The target is a nuclease-related domain-containing protein from Rathayibacter, and the sequence used here may be one domain of it. The binding site spans strands, loops and a helical stretch, mixing hydrophobic and charged side chains.

Target sequence: PRHRHPHHTPRRSPLTPVRPRLTGAALVAKGQRGVQASIEALEARGDTLVGTEITIIAGGVRTRVDILARTPSGELYFIEAKNGLRAKLTKNQSIAYPLIEQGGVAIPVGLRAEEAGLDPTRPLGSMYIKRDNWDLG

The starting design, an 89-residue minibinder: MLRVHLRVEKNGELVYEKKFLVEGEHPGMWAEARIIHGLELAMGILPMEKYDEVLPDDWTADRAVKVETVEFNGNTFKVKIIVEKIPKQ

Predicted structure:
């Protein structure tokens, strides 16, 4: 079990206690709460959820991005939803995400990419990756 | 140029088989992408660490063969992947 309070709240006291690490199902559930929050936020701003858990190969690594969304003007973008102090990009995400954003060779793969309308035979092109940071416990 | 053969059995029954060629820049990357696509069609969405278990470790060899058995979602899958370098014409 891990940190339940936002550490980035303005003028937050250093009194926030150190919390034990979450493991297994609890960590998955915490991560999913962040993803759900990002889905609710994108819909509240008028965007459309297009897909989730999109596998992308870039820079010799494979990774999975949480959310694919579409603006009202039709622009596609990804959202990476992190929930909590210890929710950081994986090593592979740290390699792949800059390439995706800069228009490097990035290949969407798998069933979720196909269901979202992405073509696994063509590179993505430059894609914005919005970074949502949540502290929902 | 790479030639790829992907074969997947589910509980002893062949459920997916595809052979394809990959050319151009970054052929190992494209081969991996197409293999993963086939694996997901045959097996469903795998945890990322399961791909490490089944994908070839060395994309530079003239021929790589990897055969692995994976337990997933209550099923036993046997995955065979052959990757070969072949000369372009």
């Amino acid at each position: 079990p891990r940190h339940r309070h936002p550490h980035h709240t303005p003028r937050r006291s250093p009194l926030t206690p150190v919390r034990p690490r979450l493991t297994g199902a609890a960590l998955v559930a915490k991560g999913q709460r962040g993803v759900q929050a990002s889905i609710e936020a994108l819909e509240a701003r008028g965007d459309t959820l297009v897909g989730t858990e999109i596998t992308i190969i870039a820079g010799g690594v494979r990774t999975r991005v949480d959310i694919l969304a579409r603006t009202p003007s039709g622009e596609l973008y990804f959202i990476e939803a992190k929930n909590g102090l210890r929710a950081k990009l994986t090593k592979n995400q740290s390699i792949a995400y800059p390439l995706i954003e800069q228009g490097g060779v990035a290949i969407p793969v798998g069933l979720r990419a196909e269901e979202a309308g992405l073509d696994p035979t063509r590179p993505l092109g430059s894609m914005y990756i919005k970074r949502d940071n949540w502290d929902l416990g | 140029m790479l030639r790829v053969h992907l074969r997947v059995e589910k509980n002893g029954e062949l459920v997916y088989e595809k052979k394809f060629l990959v050319e151009g820049e970054h052929p190992g990357m494209w081969a991996e992408a197409r293999i993963i696509h086939g694996l997901e069609l045959a097996m469903g969405i795998l945890p990322m660490e399961k791909y490490d278990e089944v994908l070839p470790d060395d994309w530079t060899a003239d021929r790589a063969v990897k055969v692995e058995t994976v337990e997933f979602n209550g099923n036993t899958f046997k995955v065979k992947i052959i990757v070969e370098k072949i000369p372009k014409q």

All structures and outcomes here are computed predictions, untested by experiment. Each round mutates the best binder so far, called the reference, and is compared with it.

## Round 1: I45P+Y51Q

The binder's loop residue Ile45 rests against target Arg112, and Tyr51 in helix 2 lies against target Arg62. What happens with I45P+Y51Q?

Result: Computed binding goes up sharply, and this becomes the reference. Gln51 keeps the Arg62 contact and adds a hydrogen bond, while Pro45 only grazes the target. The new bond may help, but helix 1 contacts also rearrange, and neither mutation is tested alone.

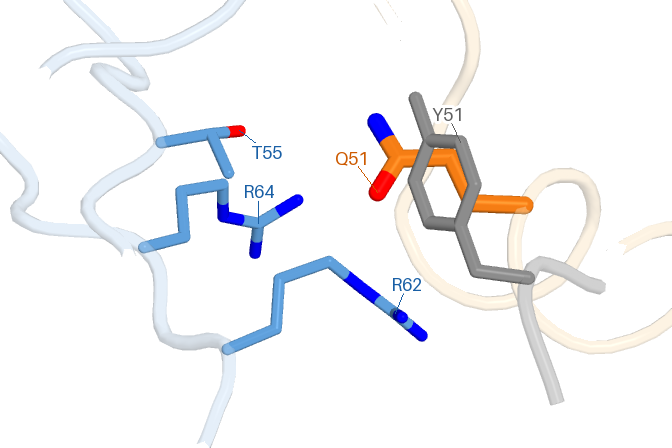
Y51Q with target Thr55, Arg62 and Arg64; close-ups show the old side chain in gray, the new in orange and target residues in blue. The close-ups each come from a single predicted structure, whose polar contacts are dashed; the text counts only contacts that most of the models share.

## Round 2: H26D+H37R

Binder His26, in a loop, touches target Val105, while His37 in helix 1 hydrogen-bonds to target Glu114. How does H26D+H37R fare?

Result: It comes out behind in the prediction and is dropped. Arg37 forms a salt bridge with Glu114, but Asp26 leaves Val105 and binder Met29 loses target Ala58 and Gly60. The lost packing may outweigh the new charge pair.

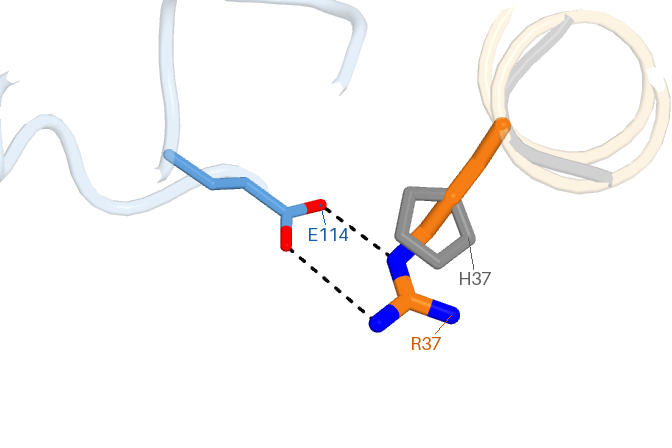
H37R beside target Glu114, with the old binder overlaid on the new pose.

## Round 3: A33R+E40L+L55I

In binder helix 1, Ala33 sits against target Val109 and Glu40 hydrogen-bonds to the backbone of target Leu111. Binder loop residue Leu55 grazes target Arg62. What does A33R+E40L+L55I do?

Result: Predicted binding is far weaker, and the reference stays. No reliable pose emerges. Arginine may crowd alanine's small space, and a leucine side chain cannot make glutamate's hydrogen bond.

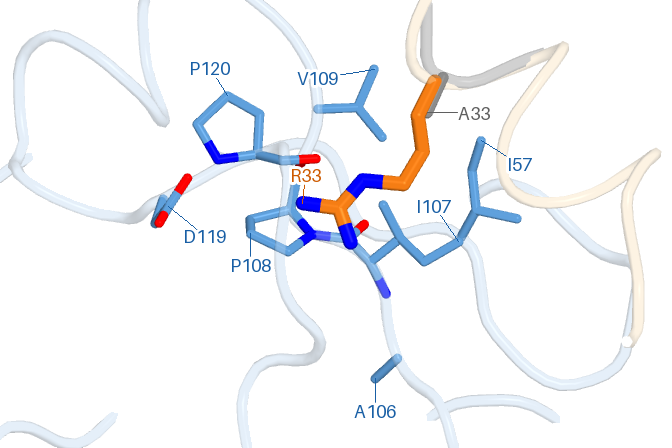
A33R overlaid on the earlier pose, near target Ile57, Ile107 and Val109.

## Round 4: E32K+L41I+D52F

Binder Glu32 (helix 1) and Asp52 (helix 2) both form salt bridges with target Arg62, and Glu32 also touches target Ile57. Binder Leu41 (helix 1) brushes target Leu111. Where does E32K+L41I+D52F lead?

Result: The modelled interaction gets weaker, so nothing is kept. The binder shifts, and Ile41 settles against target Gly110 and Leu111, but Lys32 and Phe52 hardly reach the target. Losing the acids that pair with Arg62 is the likely cost.

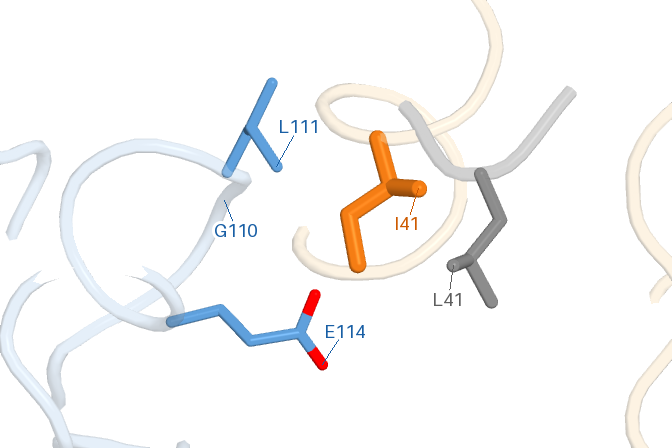
L41I with target Gly110, Leu111 and Glu114.

## Round 5: H26W+L41E+L55F

Binder His26 meets target Val105, while binder Leu41 and Leu55 skim target Leu111 and Arg62, respectively. What follows from adding two large rings and an acid through H26W+L41E+L55F?

Result: Computed binding goes down steeply, and the reference holds. The binder cannot be placed with confidence, so contacts do not reveal the cause.

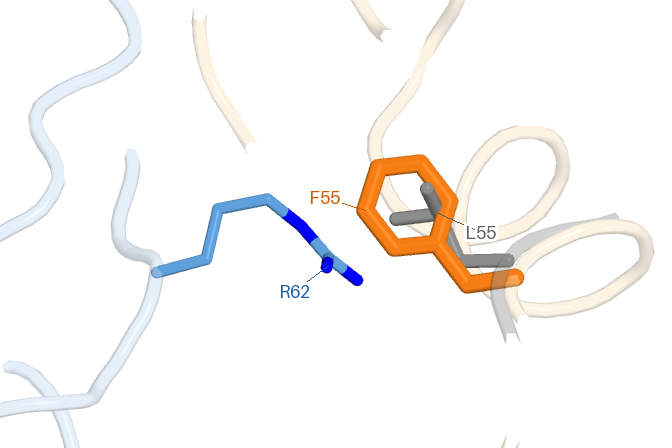
L55F overlaid on the earlier pose, beside target Arg62.

## Round 6: E32R+E40L+M48E

Binder Glu32 pairs with target Arg62, and Glu40 bonds to target Leu111. Met48, in binder helix 2, lies along target Arg62, Thr63 and Arg64. How does redistributing charge with E32R+E40L+M48E play out?

Result: The set is predicted to weaken binding greatly and is discarded. The pose is uncertain, but Arg32 could repel Arg62, and Leu40 again removes a hydrogen-bonding group.

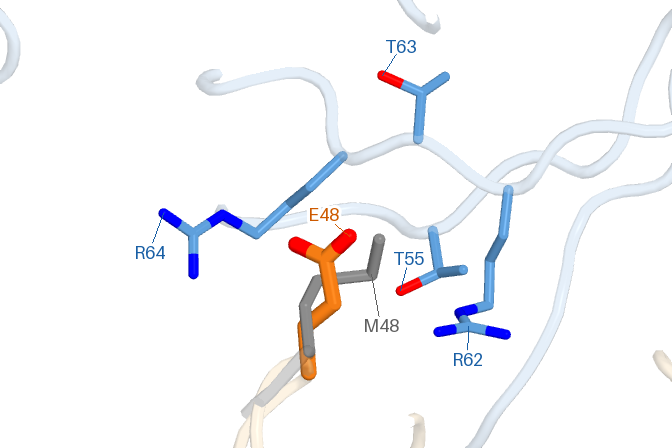
M48E overlaid on the earlier pose, near target Arg62, Thr63 and Arg64.

## Round 7: H37R+Q51I

Binder His37 and Gln51 hydrogen-bond to target Glu114 and Arg62, respectively. What would you expect from H37R+Q51I?

Result: Predicted binding is stronger, and both mutations are carried forward. Arg37 lies against Glu114 and forms a salt bridge, while Ile51 contacts Arg62 without a hydrogen bond. Either could supply the gain. Since H37R also appeared in round 2, H26D looks like the liability there.

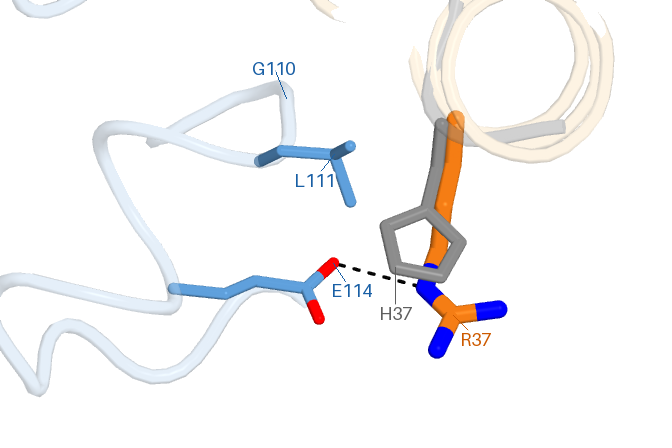
H37R with target Gly110, Leu111 and Glu114.

## Round 8: E32Q+I51Q

Target Arg62 has a salt bridge to binder Glu32 and a packing contact with binder Ile51. What if E32Q+I51Q puts neutral amides at both positions?

Result: The variant comes out far behind in the prediction and is set aside. Both glutamines hydrogen-bond to Arg62, but the Glu32 salt bridge and Ile51 packing are gone. Neutral hydrogen bonds appear to be a poor exchange.

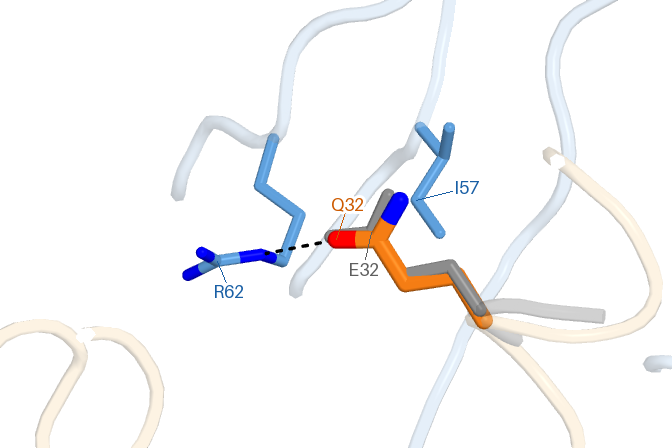
E32Q with target Ile57 and Arg62.

## Round 9: E40A+P47K

Binder Glu40 reaches the backbone of target Leu111, and loop residue Pro47 lightly touches target Arg64. How does the design respond to E40A+P47K?

Result: The modelled interaction gets much weaker, leaving the reference in place. There is no dependable pose. Alanine's inability to replace the Glu40 hydrogen bond is one possible cause, and a positive lysine near Arg64 is another.

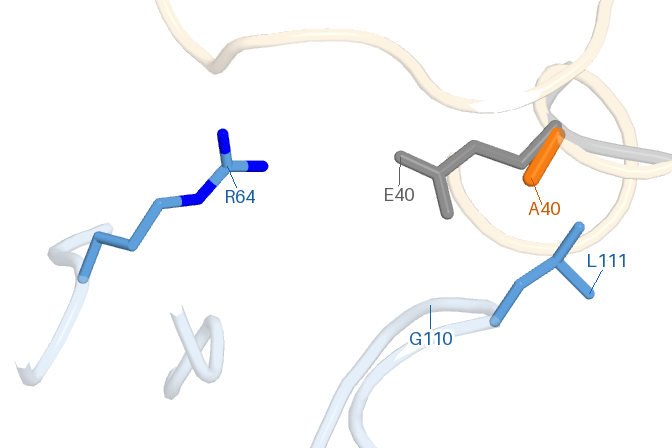
E40A overlaid on the earlier pose, with target Arg64, Gly110 and Leu111.

## Round 10: W30M+E32W

Trp30, in binder helix 1, nestles against target Ile107, Thr121, Arg122 and Pro123. Binder Glu32 meets target Ile57 and Arg62. What comes of relocating the tryptophan through W30M+E32W?

Result: Computed binding goes far down, and neither mutation is kept. The binder's placement is unreliable. Methionine probably covers the target loops less well than a broad ring, and Trp32 offers Arg62 no negative charge.

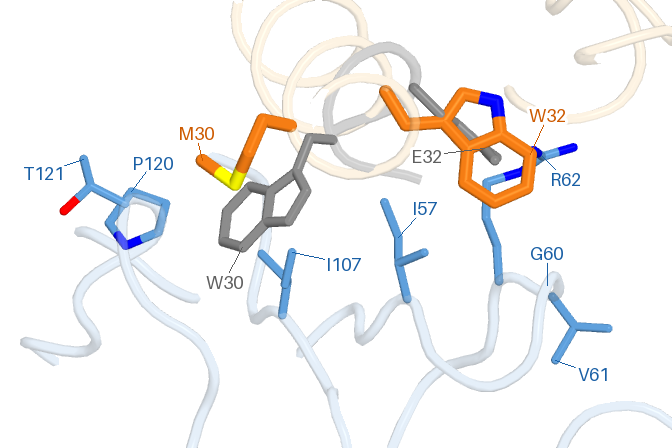
W30M+E32W with target residues including Ile57, Arg62, Ile107 and Thr121.

## Round 11: M48D+W59F+A61P

Binder Met48 stretches along target Arg62, Thr63 and Arg64, whereas binder loop residues Trp59 and Ala61 make no lasting target contact. What is the effect of M48D+W59F+A61P?

Result: It comes out ahead in the prediction and becomes the reference. Asp48 forms salt bridges with both arginines, while Phe59 and Pro61 stay off the interface. An acid at this positive patch plausibly explains the gain, though the loop mutations may contribute indirectly.

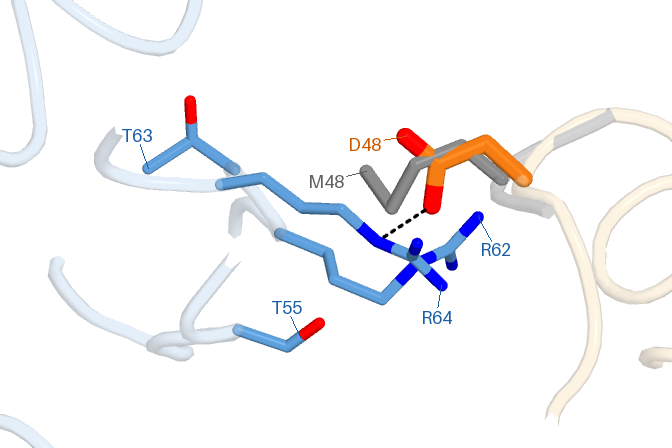
M48D with target Thr55, Arg62, Thr63 and Arg64.

## Round 12: I35L+I51Q

Binder Ile35, in helix 1, has no consistent target contact, and Ile51 leans on target Arg62. How does I35L+I51Q compare?

Result: Predicted binding is much weaker, and the reference stands. No trustworthy pose is available to explain why. Gln51 was compatible with an earlier reference, so its new surroundings may matter, or Leu35 may disturb the binder's own packing.

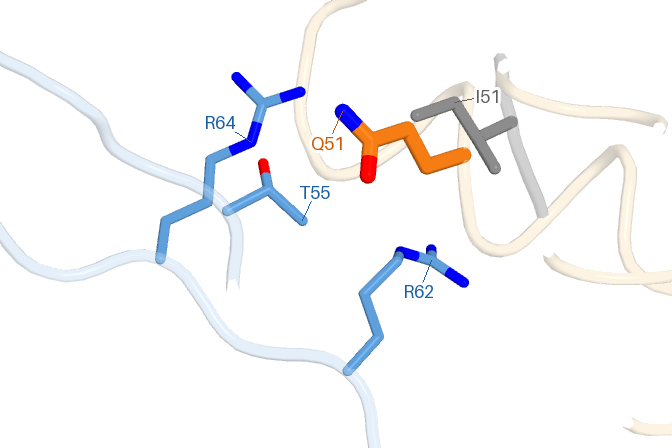
I51Q overlaid on the earlier pose, with target Thr55, Arg62 and Arg64.

## Round 13: E32Y+E40P+D48S

Among the binder's acids, Glu32 pairs with target Arg62, Glu40 bonds to target Leu111, and Asp48 bridges target Arg62 and Arg64. What happens under E32Y+E40P+D48S?

Result: These mutations are predicted to weaken binding severely and are dropped. The pose is unresolved. Removing the acids probably sacrifices their polar contacts, and proline may also distort helix 1.

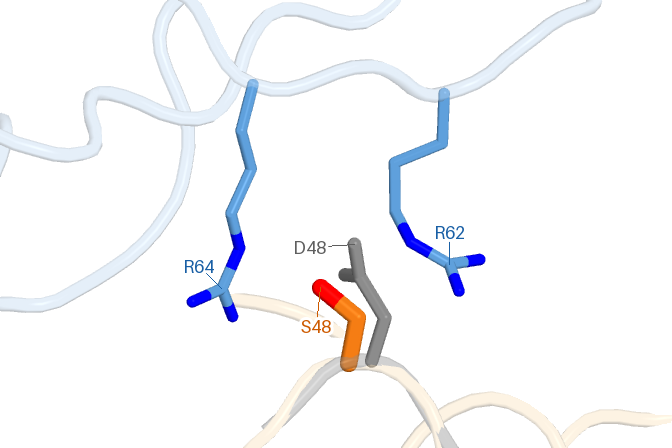
D48S overlaid on the earlier pose, beside target Arg62 and Arg64.

## Round 14: E32Q+I51Q

Binder Glu32 and Ile51 still contact target Arg62, now alongside Asp48. How does E32Q+I51Q behave in this setting?

Result: Computed binding again goes down sharply, and the reference is unchanged. This time no convincing pose appears. Asp48 apparently cannot compensate for the paired mutations.

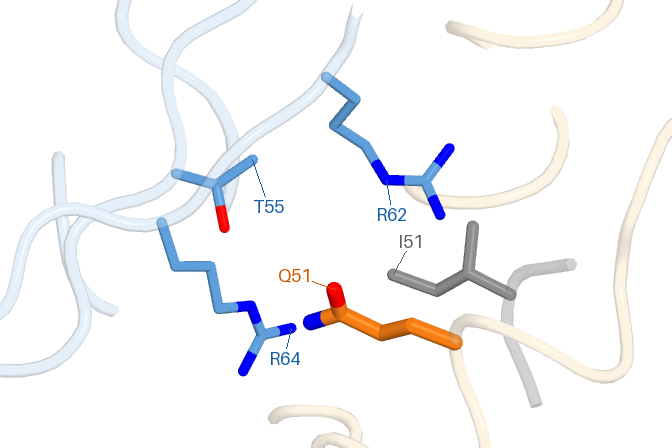
I51Q overlaid on the earlier pose, near target Thr55, Arg62 and Arg64.

## Round 15: M29L+E32Q+F72H

Met29, in binder helix 1, fits against target Ile57, Ala58, Gly60 and Ile107. Binder Glu32 pairs with target Arg62, and Phe72, in binder strand 3, lies off the interface. What does M29L+E32Q+F72H bring?

Result: The design falls far behind in the prediction and is not kept. With no credible pose, the cause is unclear. Lost charge at position 32, a poorer fit for branched leucine and a disturbed fold are all candidates.

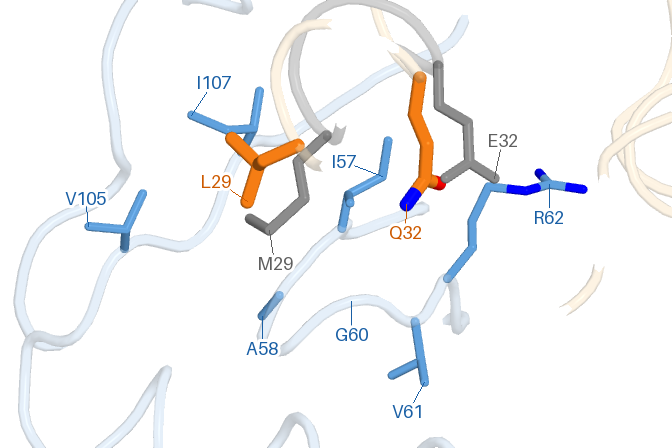
M29L+E32Q with target residues including Ile57, Ala58, Arg62 and Ile107.

## Round 16: V22I+E32Q

Val22, in binder strand 2, makes no persistent target contact, while Glu32 touches target Ile57 and pairs with target Arg62. Which way does V22I+E32Q go?

Result: The modelled interaction gets far weaker, so the reference remains. Gln32 keeps the Ile57 contact but trades the salt bridge for a hydrogen bond. Because Ile22 stays off the interface, the lost charge is the likeliest cause, although E32Q is never tested alone.

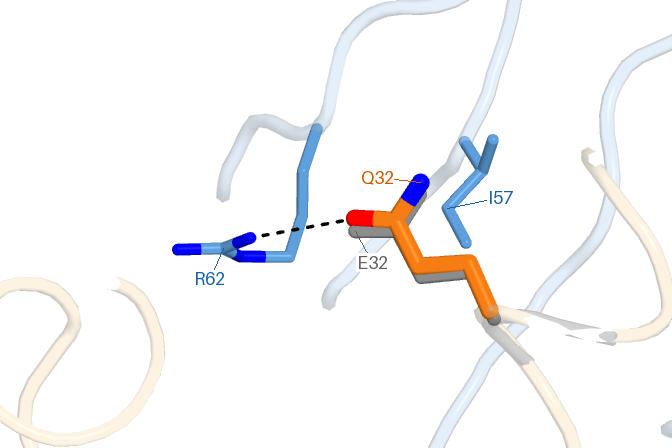
E32Q beside target Ile57 and Arg62.

## What the target wants

The best design comes from round 11 and carries H37R+I45P+M48D+Y51I+W59F+A61P. Its predicted binding is far stronger than the starting design's, and its interface is modelled with confidence.

Final sequence: MLRVHLRVEKNGELVYEKKFLVEGEHPGMWAEARIIRGLELAMGPLPDEKIDEVLPDDFTPDRAVKVETVEFNGNTFKVKIIVEKIPKQ

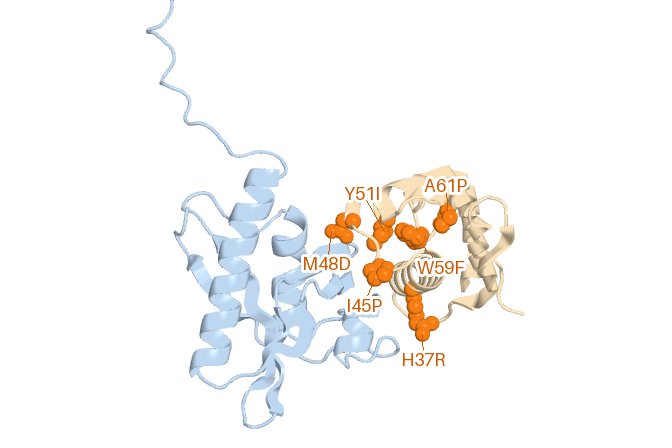
The final complex, with the target pale blue, the binder pale orange and side chains that differ from the start as orange spheres.

The predictions favor acids around target Arg62 and Arg64, supplied by binder Glu32, Asp48 and Asp52, with Ile51 packed alongside. Every variant replacing Glu32 falls behind, even with the similarly shaped glutamine, though each carries other mutations too. Nearby, the favored design pairs a positive Arg37 with target Glu114, bonds Glu40 to the backbone of target Leu111, and offers the Leu46 backbone to target Arg64.

The predictions also favor retaining the binder's packing surface: flexible Met29 and aromatic Trp30 around target Ile107, His26 on target Val105, and small Ala33 with hydrophobic Ile36 on target Val109. They argue against removing or reversing the negative charges facing the arginines, replacing Glu40, or crowding position 33, with the caution that each lesson comes from mutations made in combination.